# Shaping a minibinder for a DUF2529 protein

The target is a DUF2529 domain-containing protein from Bacillaceae.

Target sequence, possibly a single domain: MLKSYTTQLQHVFTTIRNEEETIADGARLLAQALVGNGNIYVCAGKPFASLAETIVHNQDTPGRIHFIPWYKKEQATAADRLLVLTDGSETEEDTSQLQQLLEAYIPLVFLGPAHPRLTFVEGMEDPIVITTPSSPIVPDYDGDRRGYPTEIAIIYAYQAIIFEILDMID

Its site combines charged residues (E21, D25, R28, E125, D167), polar Q32 and nonpolar residues (L29, A31, V35, I128, M168, I169). The binder has 69 residues and two helices.

Starting binder: SERILRLLIFPLRRQAAELLEELREARRSGDPPKAEELLSAIVEVNRAARRAIRELNRDDDRERRRRRR

This is the structural model for those sequences.
């Protein structure tokens, strides 16, 4: 099982590397906070809140990248950028908070298997979306779905984002 | 369509690559205001490229804008 998972996980990583231009676009947008006077906030709803809190402690993470538990407009300013870990399962309330951030022209980058749908006013930018694989990748045993790459794929894409940010600020 | 992609998007991506070279030089020479200006320019060029791709896709196949509240 682990050997198969390891082999298939390399295809997951290749899929993410094939999105390198989107990852670079997102990282460059986020890096504006650090080159300026803002912060990058990493936030997530319920499925990824603990993951979001953990990954900001990656030793390659530069200063001024912080975890926040919620998508709160009053915590972010126009100098800030948000990286939102998501599978698209946000509540209506959480989605409304993200919508308010867009309407305040605070840039968002989505990272994960899916993202919530937001309504855009003409002239606003769509959020940059970095999509990661989440379907199970190990052959089924007794009808069970196994070998979910979800968290590993997000961590790998986060590392790719950090490398691109370091290119902008170092 | 495909001609619009080649006429608008490829030059924009090339421009972003050139600005990135200038950004690296500004950082090596210790010029933070220049580096900030160049990063902002890269972000704007990438935004223009994303808009052009989105508009090309709309023209090709009647795809609706995703607007949901």

All structures and binding effects here come from evaluating computer-modelled interfaces, not from experiments. Each variant is compared with the parent sequence, the best design up to that point. Swaps always refer to the binder.

## Helix 1 and the centre of the site

What does L20E+R27M do to the starting binder? It ranks better and becomes the parent sequence. The start has no reliable placement on the target, but now helix 1 residue E20 forms a salt bridge with target R28, while M27 rests against target I169. Both pairings suit the chemistry, though their effects cannot be separated here.

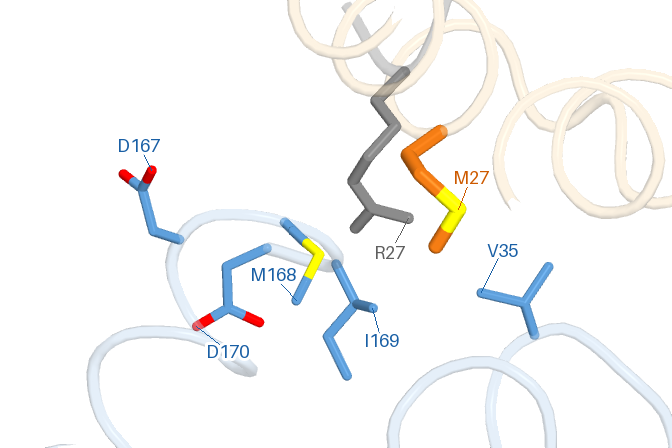
R27M near target V35, M168 and I169, with the old side chain gray, the new one orange and target residues blue. These views use one predicted model apiece and draw its polar contacts as dashes; the text goes by what most predictions agree on, which may be fewer bonds.

How does L39Y, in helix 2, fare? It ranks far worse. Leucine nestles against target R28, A31, Q32 and V35, whereas the tyrosine variant cannot be placed with confidence. A large ring with a hydroxyl probably overfills this spot.

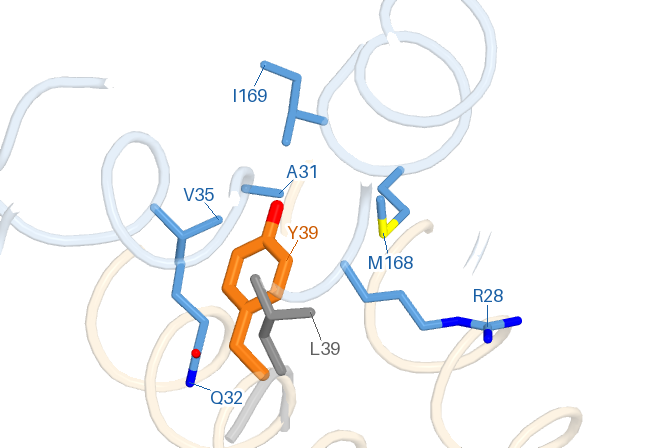
L39Y laid onto the earlier pose, beside target R28, A31, Q32 and V35.

## Helix 2 and the acidic patch

What follows from A49R? It is predicted to boost binding greatly, and is kept. Alanine makes no steady contact, but arginine lies along target E21 and forms salt bridges with both E21 and D25, suggesting that reach and positive charge matter here. Binder N46 also gains a hydrogen bond to D25 and binder E20 settles against R28, although binder R51 loses its bridge to target E125.

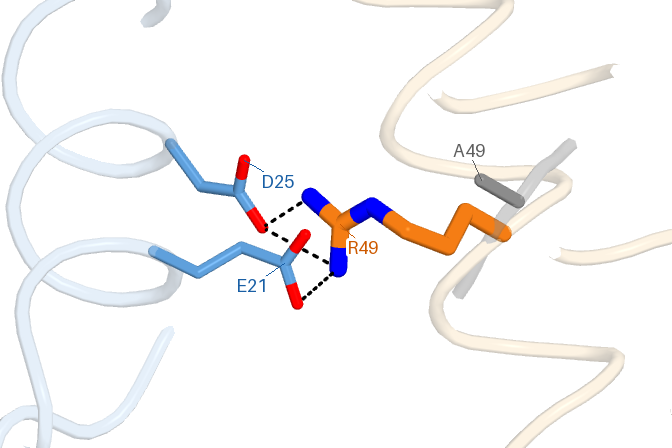
A49R with target E21 and D25.

Does R69Q matter? The ranking is about the same, so the parent sequence stays. Neither side chain at the binder's tail touches the target consistently.

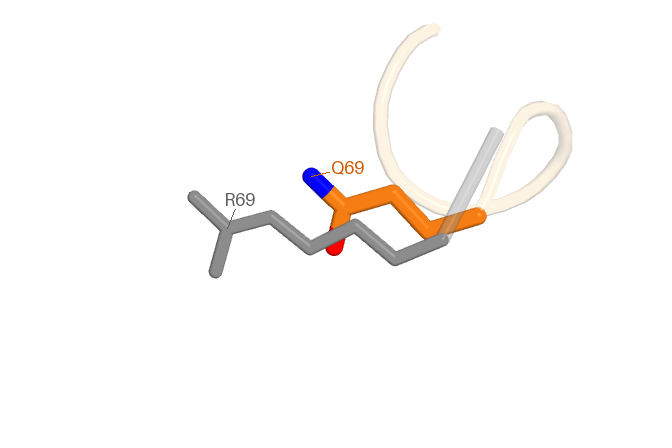
R69Q, with no target residue close enough to draw.

What about V43I+R50K in helix 2? This variant ranks far worse. I43 keeps valine's contacts with target R28 and L29 but loses Q32. K50 still pairs with target D25 and adds a hydrogen bond to T22, yet gives up arginine's contact with I128 and bridge to E125. Binder R49 also loses its bridge to D25. New contacts with target Q32 and V35 apparently cannot compensate, and either swap could be responsible.

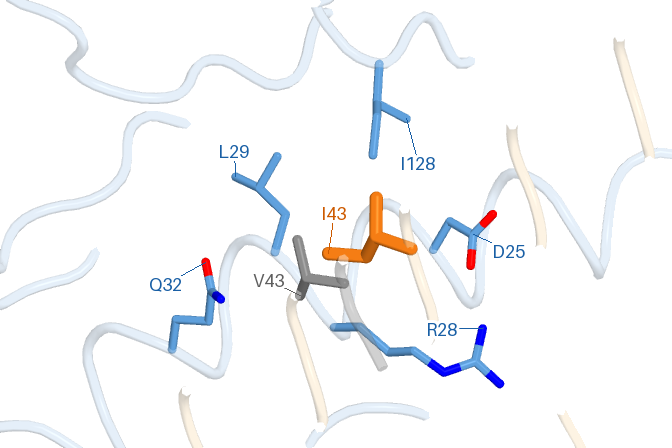
V43I among target R28, L29 and Q32.

## Around target R28 and Q32

How does E36Q+L39F compare? It is expected to be a much weaker binder, and no dependable pose emerges. E36 only grazes target V35 and G36, whereas L39 now touches five target residues, including M168. Given L39Y, the aromatic ring is the likelier cause, though this pair does not isolate it.

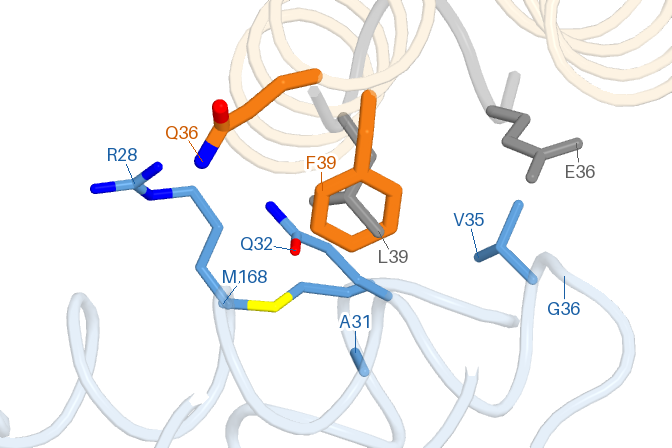
E36Q+L39F near target R28, Q32, V35, G36 and M168.

What happens with E20L+V43I? It ranks far worse, with no reliable placement. Leucine cannot replace E20's salt bridge to target R28, and isoleucine may crowd valine's place against R28, L29 and Q32. V43I has now appeared in two much poorer variants, each time with another swap.

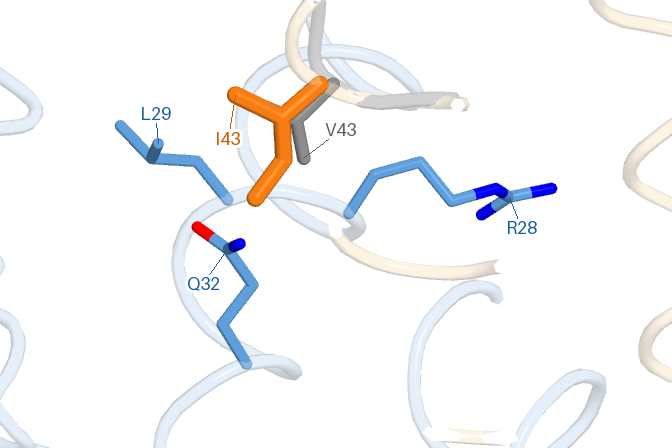
V43I laid onto the earlier pose, with target R28, L29 and Q32.

What is the effect of N46Y+R47K in helix 2? The modelled interaction gets weaker. Y46 leans on target R28, giving up asparagine's hydrogen bond to D25, while K47 touches target E125 as arginine does. Binder R49 loses its bridge to D25 and its close fit against E21, so the bulky tyrosine may be disturbing its neighbours.

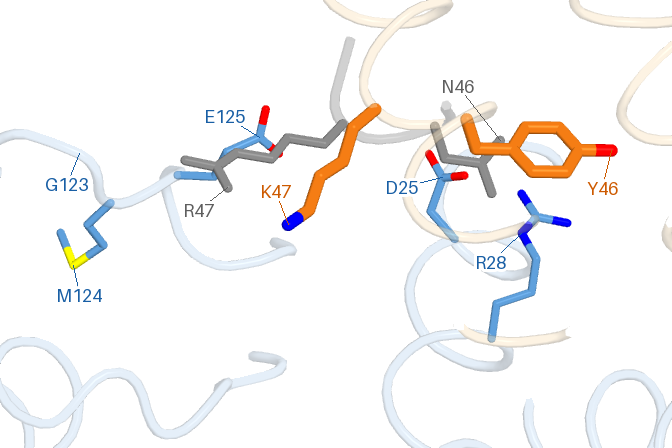
N46Y+R47K near target D25, R28 and E125.

Where does L39K+R47I land? Predicted affinity is lower, and the binder sits differently. Of leucine's target partners, K39 retains only Q32 and V35, and it approaches the like-charged target R81. I47 contacts target R28 and M168 instead of E125. Putting a charge in leucine's largely nonpolar niche plausibly contributes to the shift.

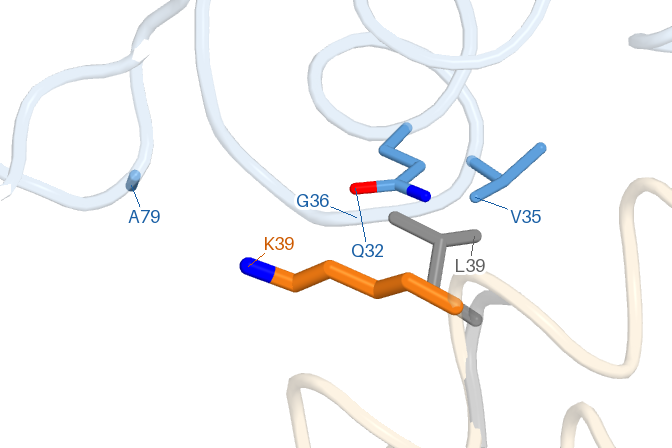
L39K with the old binder laid onto the new pose, near target Q32, V35 and G36.

## Helix 1 beside target M168 and R28

What does L23F+S40A bring? It ranks better and becomes the parent sequence. L23 merely brushes target M168, whereas phenylalanine presses against both M168 and V35. Position 40, in helix 2, only skims target Q32 before and after. Fuller nonpolar contact at 23 is the likely explanation, though it is not isolated. The gain comes despite binder R24 now lying near the like-charged target R28.

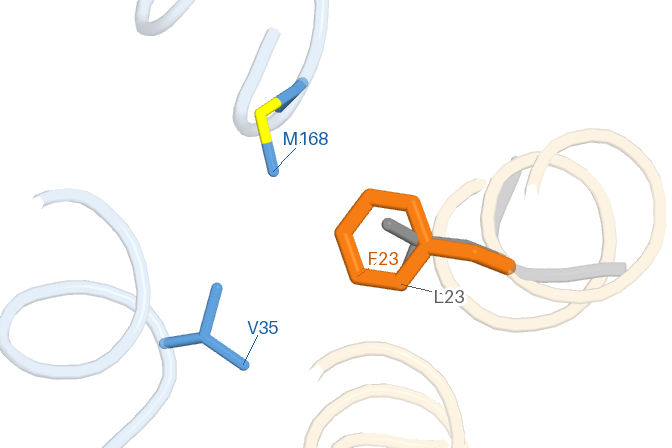
L23F with target V35 and M168.

And E20R? It is predicted to diminish binding sharply, leaving the pose uncertain. The swap removes the salt bridge to target R28 and presumably sets two positive charges against each other. As a lone swap, it is the clearest evidence that this position favors an acid.

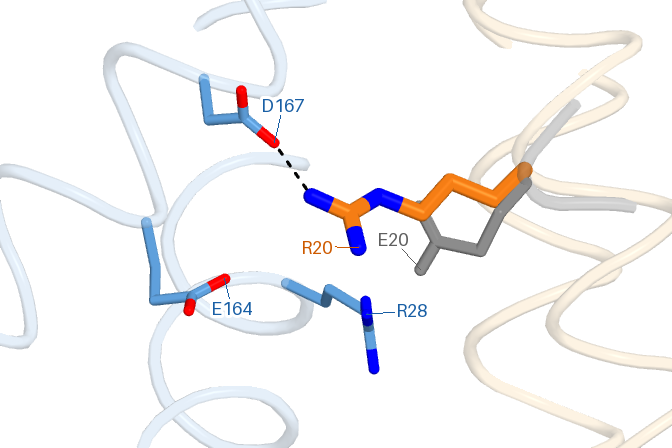
E20R near target R28, E164 and D167.

## Target D25 and the periphery

How does E18R+N46I rank? About level with the parent sequence, which stays. Position 18, in helix 1, has no steady target contact with either charge. I46 trades asparagine's hydrogen bond to target D25 for close contact with D25 and R28, apparently an even exchange.

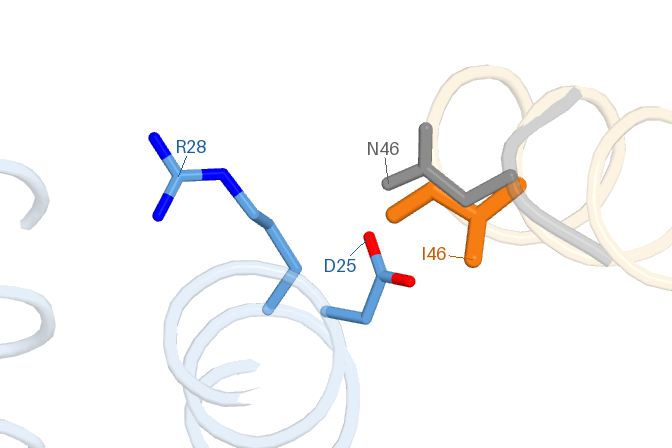
N46I with target D25 and R28.

What about R24K+N46I? Predicted affinity is essentially unchanged, and neither swap is kept. R24 forms a salt bridge and a backbone hydrogen bond with target D167, which K24 only grazes. I46 behaves as before, and binder V43 loses contact with target R28. Relief of the repulsion between R24 and R28 might offset these losses.

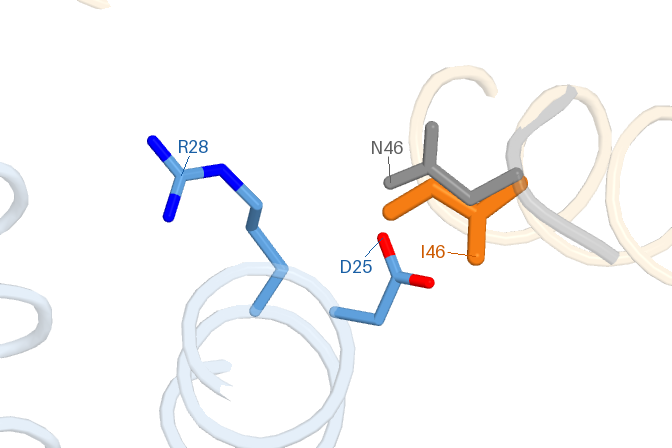
N46I beside target D25 and R28, in the variant that also carries R24K.

Does A41E shift anything? The modelled interaction stays about as strong, and the swap is left behind. Although it sits in helix 2 near interface positions, neither alanine nor glutamate holds a target contact.

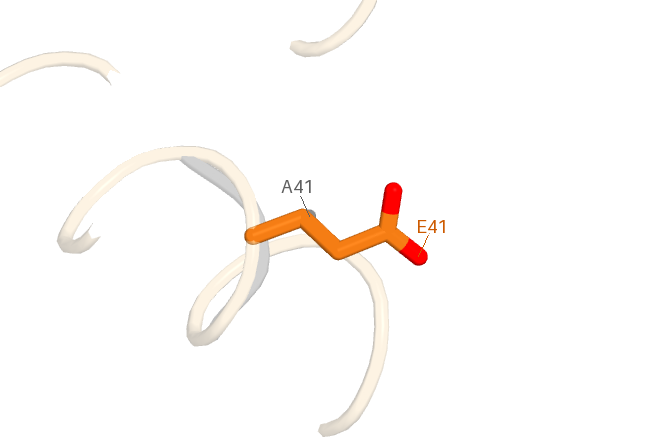
A41E, with no target residue within drawing range.

What comes of R68G? It ranks about the same and is not carried forward. Glycine tends to loosen helices, but this position at the end of helix 2 makes no steady target contact with either residue.

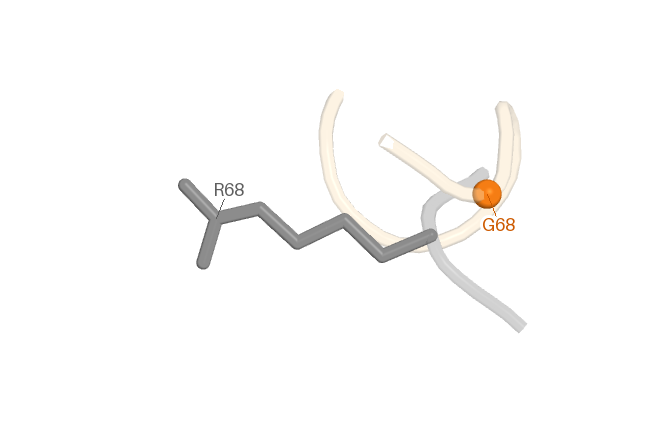
R68G, with no target residue near enough to show.

How does E21V+N46I fare? Predicted binding hardly changes, so the parent sequence stands. Binder position 21, in helix 1, stays clear of the target, and I46 again contacts target D25 and R28. Three level results with N46I suggest that the hydrogen bond is replaceable, so its loss alone probably does not explain N46Y+R47K.

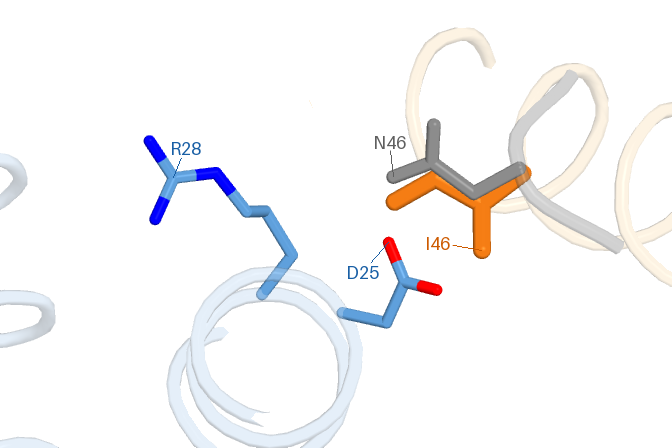
N46I against target D25 and R28, in the variant that also carries E21V.

## What the target wants

The best design carries L20E+L23F+R27M+S40A+A49R. It ranks far better than the start and has a confidently predicted interface.

Final binder: SERILRLLIFPLRRQAAELEEEFREAMRSGDPPKAEELLAAIVEVNRARRRAIRELNRDDDRERRRRRR

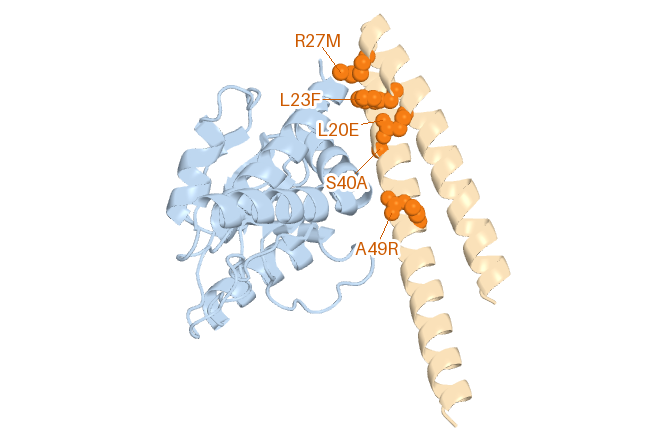
The final complex, with the target pale blue, the binder pale orange and side chains changed from the start as orange spheres.

The predictions favor complementary charges: glutamate at binder position 20 for target R28, and arginine at 49 for target E21 and D25. Binder R13, R47 and R50 add salt bridges to target E21, E125 and D25 respectively, though none is tested alone.

They also favor nonpolar side chains of the appropriate size. Binder F23 covers target V35 and M168, M27 meets I169, L39 fits the niche around A31 and V35, and I42 and V43 lie against R28. Position 46 accepts asparagine or isoleucine, while the swaps tried at 18, 21, 24, 41, 68 and 69 appear to matter little.

The predictions argue against arginine at 20 and tyrosine at 39. Evidence from paired swaps also cautions against leucine at 20, phenylalanine or lysine at 39, isoleucine at 43, tyrosine at 46 and lysine at 50.